# Mutating an antibody Fv against Arabidopsis At5g54830

Our target is the cytochrome b561, DM13 and DOMON domain-containing protein At5g54830 from Arabidopsis thaliana.

Here is the target sequence, which may be a single domain: SSLIGHESEFKMLQHQLRGVFTVVDDCSFRVSRFDMLSGSEVHWWGAMSSDFDNMTNDGFVISDQKLNQTFKNSSFIVRLLGNVTWDKLGVVSVWDLPTASDFGHVLLS

Here is the starting Fv, with its heavy (H:) and light (L:) chains each numbered sequentially: VH: QVQLQQSGPRLVRPSQTLSLTCAISGDSVSSNSAAWSWIRQSPSRGLEWLGRTYYRSKWYNDYAVSVKSRITVNPDTSRNQFTLQLNSVTPEDTALYYCARGRYYWGFDYWGQGTLVTVSS VL: QSALTQPASVSGSPGQSITISCTGTSSDVGGYNYVSWYQQHPDKAPKVLLYHVSNRPSGVSSRFSGSKSGNTASLTISGLQAEDQADYHCSSYTSSSTLVFGGGTKLTVL

A model of the two together, with the target as the first chain:
């Protein structure tokens, strides 16, 4: 994908979310210097745009790696689910599903 | 355009269950962009959020710690409304009760008209 | 007692600016940007003035503005008018997925 090597900082919205997002290959990305206060049921979330209705109605889980703890200055690789490709993503969000809350996101387009 | 209309009794005896209903027009109780809350107000405690119900692929509830053991908030999709049940009331539960629509990150943008509930013998 | 601390009252004269504070902890105001402010006139339901700390819904005057520093959020009302005399409440999301309100502030316009 032409996105490989894309790097940007999360837009901080809630839960003190910070970090750097880097596309590593066709099926994974890295987060570094990642900070987050815990939420209720937090997921790696994908959508075509950061518009609230798009995120809520048409967004989807992009990785089965759970975000069920507080993170401080953490770095790790996140693997996309097998049916997820970069061309289906305009945004990657740290999303709390029960509250429909965008903790923060990066734009890919 | 969204309107919330409250109903229910204004006098409840101690130890009984306080039950209130909030009817919704202009939106759906199962809207995946909203959450439906009960909030009460008294001179001594001010505004106090009690709990909410909302639909996000399944139904969820969140309740304030102070009332968690006594409260239930239920949706009714067929009537497009939601209810408050507060068990084992005491005179300390006397308050003006509001229902409200919120988006989690947007605050409470629509409120019902308020129902003053008195708990006394 | 309320989870968030607000002054019980503030006052100002027409045309002046005033600020109302709302102090919580790192588990609510300090940790999240889900702070909202409400105006309440006598015998009426609260009306949202600000959400997400500083965002104004459509129809709310630009005289109302909000900010946050550390564990304290602030509502500023510029160009005070007689109609601004009301109670003002803040609220915040908490780490336990609940909401809490401040104790309320009565604004008197002198």
């Amino acid at each position: 994908s032409s996105l490989i090597g894309h790097e940007s900082e999360f837009k901080m919205l809630q839960h003190q979310l910070r970090g750097v997002f880097t596309v590593v290959d066709d099926c994974s990305f890295r987060v570094s210097r990642f900070d987050m206060l815990s939420g209720s049921e937090v997921h790696w979330w994908g959508a075509m745009s950061s518009d609230f209705d798009n995120m809520t109605n048409d967004g989807f889980v992009i990785s089965d790696q759970k975000l069920n703890q507080t993170f401080k200055n953490s770095s790790f690789i996140v693997r996309l689910l097998g049916n997820v490709t970069w061309d289906k993503l305009g945004v990657v969000s740290v999303w709390d599903l029960p509250t429909a809350s965008d903790f923060g996101h990066v734009l890919l387009s | 355009q969204v309107q919330l209309q409250q109903s229910g009794p204004r006098l409840v005896r101690p130890s009984q269950t306080l039950s209130l209903t909030c009817a919704i027009s202009g939106d759906s109780v199962s809207s995946n962009s909203a959450a439906w809350s009960w909030i009460r107000q008294s001179p001594s405690r001010g505004l106090e959020w009690l709990g909410r119900t909302y639909y996000r692929s399944k139904w969820y509830n969140d309740y304030a710690v102070s009332v968690k053991s006594r409260i239930t908030v239920n949706p009714d999709t067929s009537r497009n409304q939601f209810t408050l049940q507060l068990n084992s009331v005491t005179p300390e539960d006397t308050a003006l009760y509001y229902c409200a629509r919120g988006r989690y990150y947007w605050g409470f943008d629509y409120w019902g008209q308020g129902t003053l509930v008195t708990v006394s013998s | 007692q309320s989870a968030l601390t607000q002054p019980a009252s503030v006052s100002g004269s027409p045309g002046q600016s005033i600020t109302i504070s709302c102090t919580g902890t790192s588990s609510d105001v300090g940790g999240y940007n889900y702070v909202s402010w409400y105006q309440q006139h006598p015998d009426k339901a609260p009306k949202v003035l600000l959400y997400h700390v500083s965002n104004r819904p459509s129809g709310v005057s630009s005289r109302f503005s909000g900010s946050k520093s550390g564990n304290t959020a602030s509502l500023t009302i510029s160009g005070l008018q007689a109609e601004d005399q009301a109670d003002y409440h803040c609220s915040s999301y908490t780490s336990s997925s609940t909401l809490v309100f401040g104790g309320g502030t009565k604004l008197t316009v002198l």

Every structure and binding change we discuss is computed by a predictive model rather than measured.

## Round 1: L:Y32→L/L:N33→L/L:Y34→L

In this binder, L:Y32→L/L:N33→L/L:Y34→L does not alter predicted binding, which stays poor. Leucines strip this stretch of CDR-L1 of its rings and polar groups, but the model cannot place the antibody reliably either way. The starting design remains our reference, meaning the best design so far.

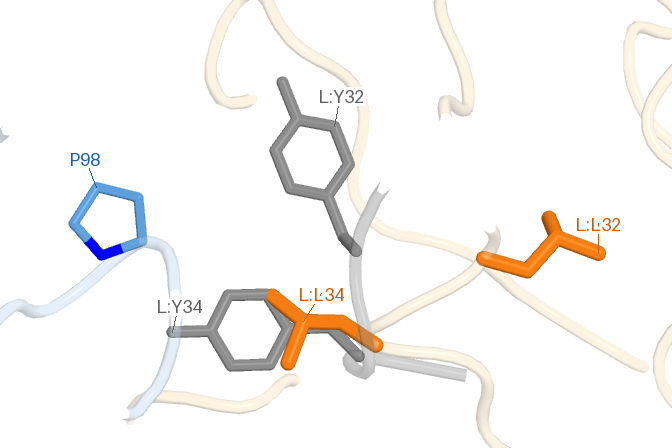
L:Y32→L/L:Y34→L near target P98, with the old binder laid onto the new pose, old side chains in gray, new ones in orange and target residues in blue. In every panel, a dashed line is a polar contact in that particular model; the text goes by what most predictions agree on, which may be fewer bonds.

## Round 2: H:Y104→W/H:W106→Y/L:H52→Y

H:Y104→W/H:W106→Y/L:H52→Y is predicted to be binding-neutral. Tyrosine and tryptophan trade places in CDR-H3, and CDR-L2 gains a tyrosine. The docking stays uncertain, so we have no contacts to interpret, and the reference stands.

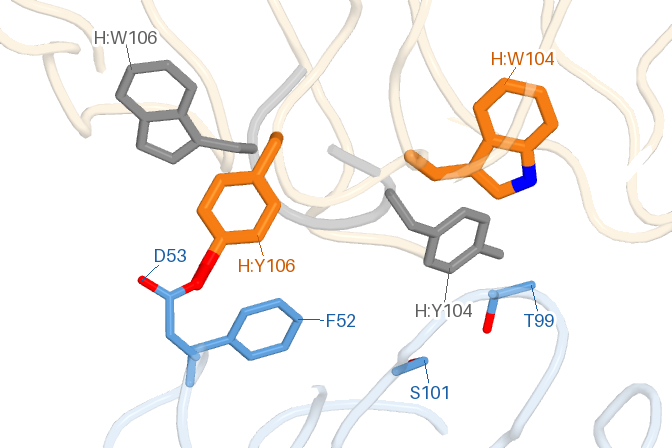
H:Y104→W/H:W106→Y with target F52, D53, T99 and S101.

## Round 3: L:H52→F

As a variant of the reference, L:H52→F is an equally poor binder in the prediction. Replacing this polar CDR-L2 ring with a hydrophobic one is not enough to settle the antibody on a site. We keep the histidine.

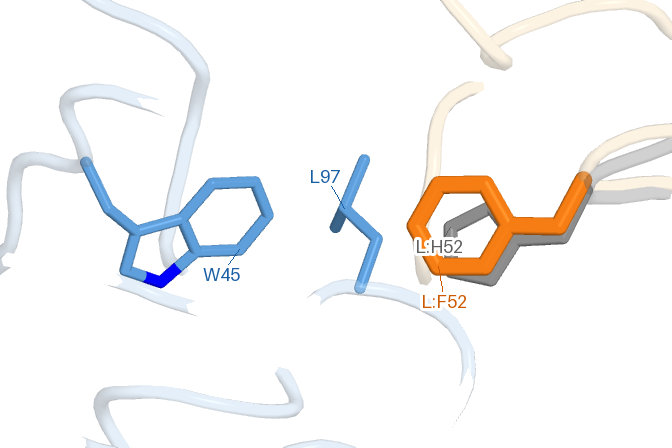
L:H52→F near target W45 and L97, with the old binder laid onto the new pose.

## Round 4: H:S57→F/L:H52→Y

Of the two, the reference and the H:S57→F/L:H52→Y variant, neither is the better predicted binder. CDR-H2 and CDR-L2 now offer more aromatic surface, yet no dependable binding mode emerges, and we leave both mutations behind.

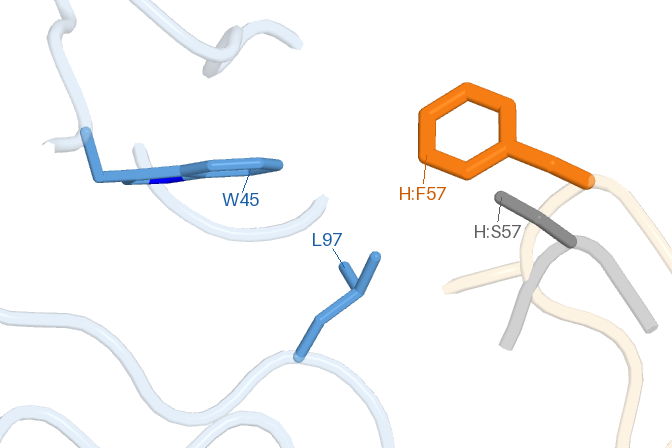
H:S57→F with target W45 and L97.

## Round 5: H:R52→Y/H:G107→A/L:G31→S/L:H52→Y

In this binder, H:R52→Y/H:G107→A/L:G31→S/L:H52→Y greatly boosts predicted binding. Where the placement was uncertain, we now have contacts to read. In CDR-H2, H:Y52 rests against target P98. In CDR-L1, L:S31 grazes target Q16 and L37, while L:Y52 brushes target L13 and Q14. H:A107, in CDR-H3, makes no lasting contact.

Aromatic rings stack well on proline, so tyrosine may suit this spot better than a charged, flexible arginine. Replacing the glycines may also stiffen their loops. We cannot credit any single mutation, though L:H52→Y has already appeared in sets that bring no gain. All four enter the new reference.

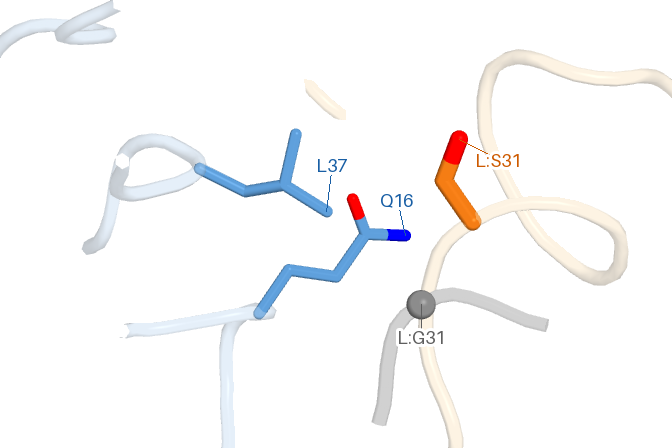
L:G31→S with target Q16 and L37.

## Round 6: H:Y104→H/L:S97→N

H:Y104→H/L:S97→N is a large loss for predicted binding. In the reference, H:Y104 lies against target F52, and L:S97 in CDR-L3 hydrogen-bonds to the backbone of target G39. The variant no longer docks convincingly. The smaller, more polar histidine may cover the phenylalanine poorly, or asparagine may not fit where serine does. We keep neither.

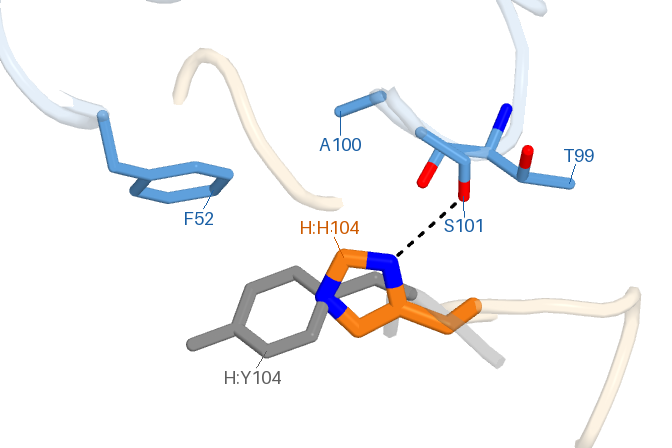
H:Y104→H with target F52, T99, A100 and S101.

## Round 7: H:S37→N/L:R56→Q

As a variant of the reference, H:S37→N/L:R56→Q is predicted to bind about equally well. These CDR-H1 and CDR-L2 positions have no consistent contact with the target before or after.

Elsewhere, H:Y52 gains a hydrogen bond to target S40, and H:W106 settles against target S40 and P98. In exchange, H:Y105 loses its packing with target Q14, and hydrogen bonds disappear from L:Y93 to target S40 and from L:S97 to target G39. These shifts may cancel out, and the reference is unchanged.

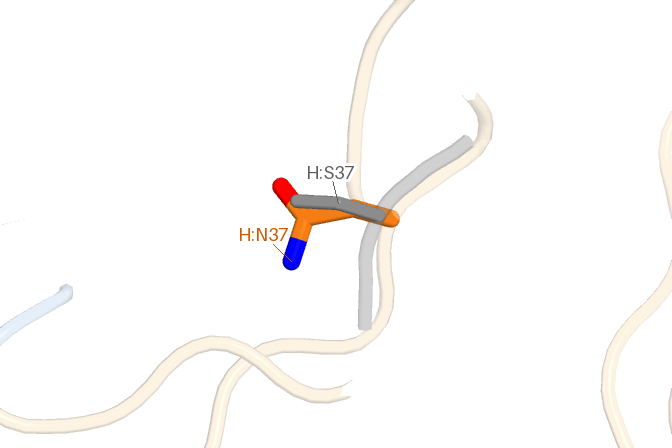
H:S37→N, with no target residue close enough to draw.

## Round 8: H:Y104→R/L:S31→D/L:R56→Q

Between the reference and the H:Y104→R/L:S31→D/L:R56→Q variant, the better predicted binder is the variant. H:R104 lies against target F52, as the tyrosine does. L:D31 packs against target L37, which serine only grazes, and L:Q56 stays clear of the target. Meanwhile, H:W106 gains packing with target S40 and P98, and L:Y32 loses a hydrogen bond to target S38.

Why might arginine serve beside a phenylalanine? Its long hydrocarbon stem and flat, charged tip can both lie against an aromatic ring. That is an inference, since the mutations arrive together, and we carry all three forward.

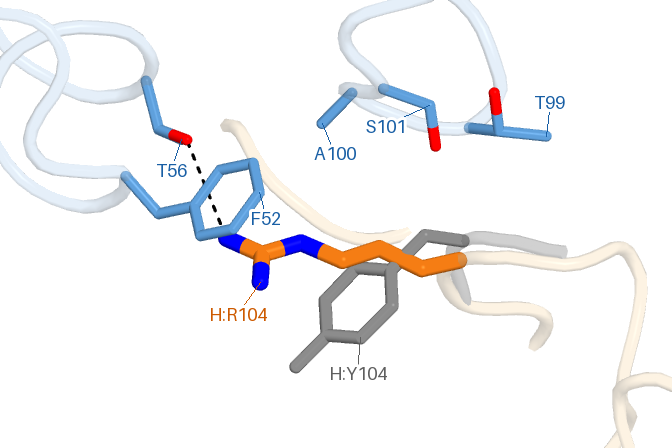
H:Y104→R with target F52, T56, T99, A100 and S101.

## Round 9: H:N32→T/H:R104→V/L:Y32→I

In this binder, H:N32→T/H:R104→V/L:Y32→I sharply reduces predicted binding. Each replaced residue touches the target in the reference. H:N32, in CDR-H1, hydrogen-bonds to target N57, and H:R104 covers target F52. L:Y32 lies against target H15 and L37 and hydrogen-bonds to the backbone of target S38.

With beta-branched side chains in their place, the model loses any reliable pose. Valine may lack the reach, isoleucine has neither ring nor hydroxyl, and threonine lacks the amide. Any of these could matter, and the reference holds.

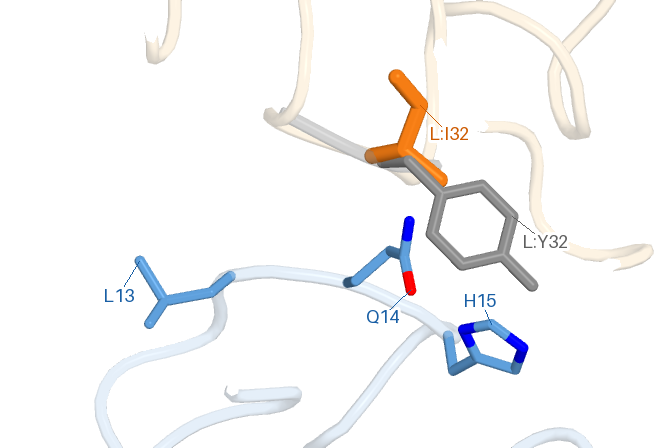
L:Y32→I near target L13, Q14 and H15, with the old binder laid onto the new pose.

## Round 10: H:S31→R/H:S37→N/H:R103→T/L:S95→D

H:S31→R/H:S37→N/H:R103→T/L:S95→D is a slight gain for predicted binding. The CDR-H1 positions, H:31 and H:37, stay off the target. H:T103 in CDR-H3 only brushes target T99, and L:D95 in CDR-L3 only brushes target S38, just like their predecessors.

L:Y32 recovers its hydrogen bond to target S38, but H:Y105 and L:Y34 lose packing with target Q14, as does L:D31 with target L37. These contacts do not clearly explain the small gain. The variant becomes our reference.

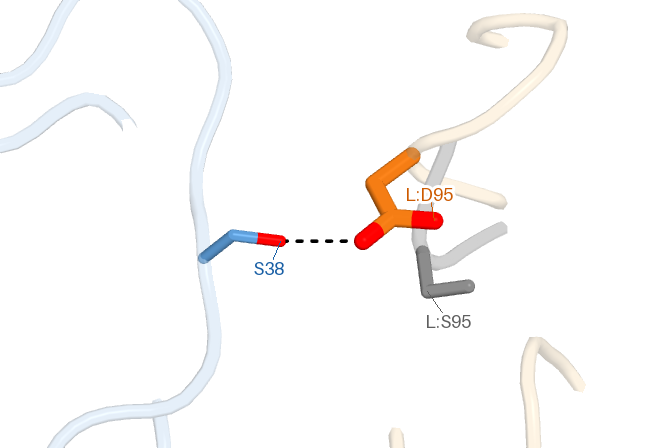
L:S95→D with target S38.

## Round 11: L:D95→S

As a variant of the reference, the reversion L:D95→S is expected to bind about as effectively. Where aspartate skims target S38, serine hydrogen-bonds to it through its own backbone. The backbone of L:D31 also bonds to target Q16, and L:Y34 regains packing with target Q14.

Notice that added contacts need not improve the prediction. The aspartate alone probably does not explain the previous gain, but it stays in the reference.

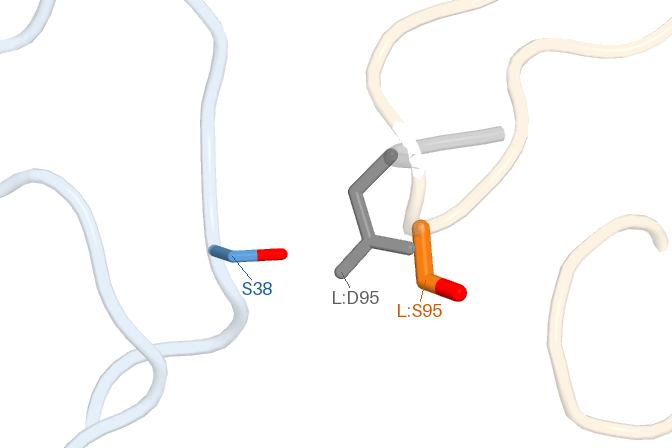
L:D95→S with target S38.

## Round 12: L:D31→S

Of the reference and the L:D31→S variant, neither is clearly the better predicted binder. Both side chains only graze target Q16 and L37, so the negative charge seems dispensable here. With L:R56→Q part of a neutral pair in round 7, this hints that H:Y104→R matters most in round 8, although the backgrounds differ. We retain L:D31.

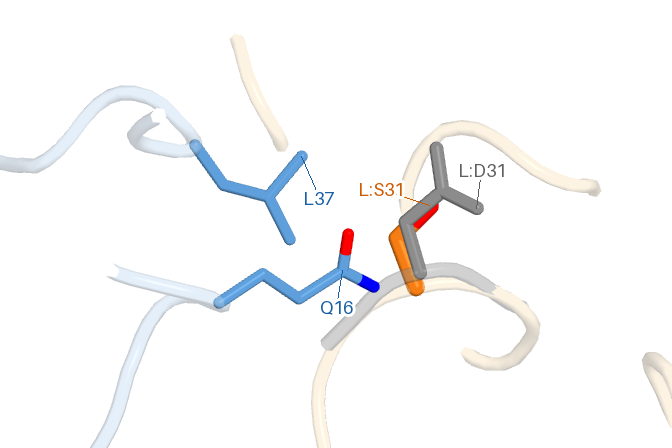
L:D31→S with target Q16 and L37.

## Round 13: H:A35→V/H:Y105→H/L:S97→Q

In this binder, H:A35→V/H:Y105→H/L:S97→Q hardly alters predicted binding. In CDR-H1, valine packs against target P98, which alanine scarcely reaches. H:H105 gives up the tyrosine's faint contact with target Q14, and L:97 has no stable contact as either residue.

Elsewhere, H:Y52 bonds to target S40 while L:Y93 lets go of it, H:R104 bonds to the backbone of target T99, and L:D31 packs against target L37. The rearrangement brings no net benefit, so we do not adopt it.

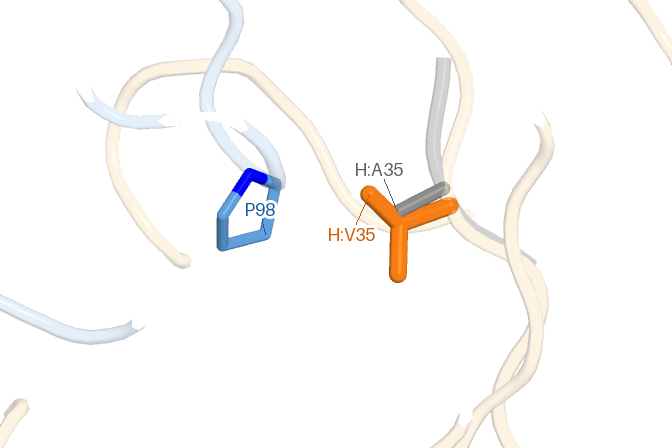
H:A35→V with target P98.

## Round 14: H:A35→V

H:A35→V alone is essentially binding-neutral in the model. Valine again turns a glancing contact with target P98 into packing, while H:R104 gains a hydrogen bond to target S101 and L:D31 packs against target L37. Perhaps the surrounding aromatics already cover that proline well enough. The alanine stays.

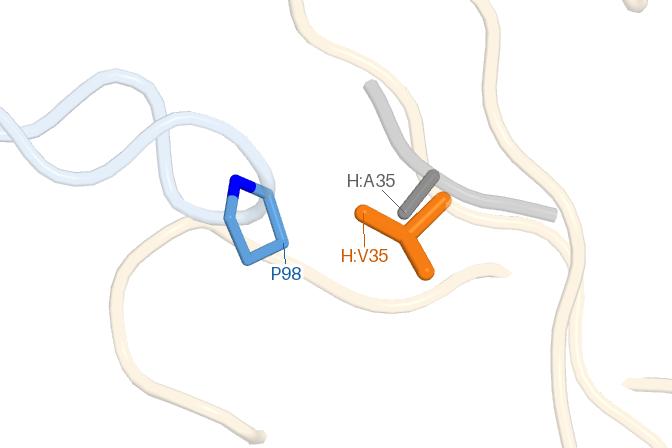
The single mutation H:A35→V beside target P98.

## What this target wants from a binder

The best design is the round 10 reference, which carries H:S31→R/H:S37→N/H:R52→Y/H:R103→T/H:Y104→R/H:G107→A and L:G31→D/L:H52→Y/L:R56→Q/L:S95→D. It is predicted to bind far better than the start, with moderate confidence in its interface.

Here is its sequence: VH: QVQLQQSGPRLVRPSQTLSLTCAISGDSVSRNSAAWNWIRQSPSRGLEWLGYTYYRSKWYNDYAVSVKSRITVNPDTSRNQFTLQLNSVTPEDTALYYCARGTRYWAFDYWGQGTLVTVSS VL: QSALTQPASVSGSPGQSITISCTGTSSDVGDYNYVSWYQQHPDKAPKVLLYYVSNQPSGVSSRFSGSKSGNTASLTISGLQAEDQADYHCSSYTDSSTLVFGGGTKLTVL

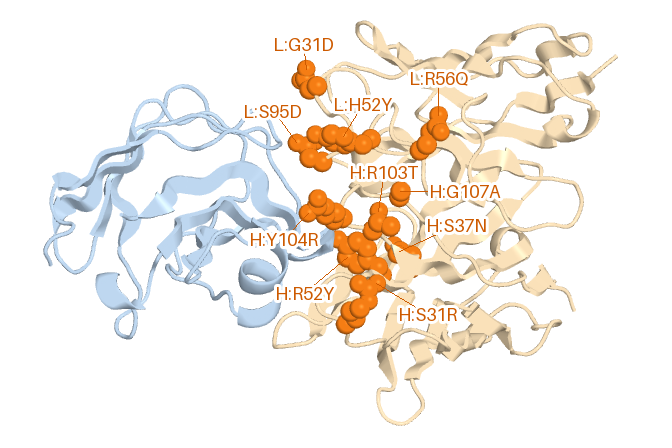
The whole final complex, with the target in pale blue, the binder in pale orange and side chains that differ from the start as orange spheres.

The predictions favor aromatic cover around target L97 and P98, supplied by H:Y52, H:Y54, H:Y60 and H:W106, with H:R56 hydrogen-bonding to the target backbone there. Beside target F52, they favor a long or large side chain at H:104, either arginine or tyrosine.

On the light chain, they favor tyrosines, which can both pack and hydrogen-bond. L:Y32 meets target H15, L37 and S38, L:Y34 meets target Q14 and H15, and L:Y93 bonds to target S40.

Negative charge at L:31 or L:95 and extra bulk at H:35 make little predicted difference. The changes to avoid are the sets that shorten H:104 to histidine or valine while also replacing hydrogen-bonding residues such as L:S97, H:N32 or L:Y32, though we cannot divide those predicted losses among the individual mutations.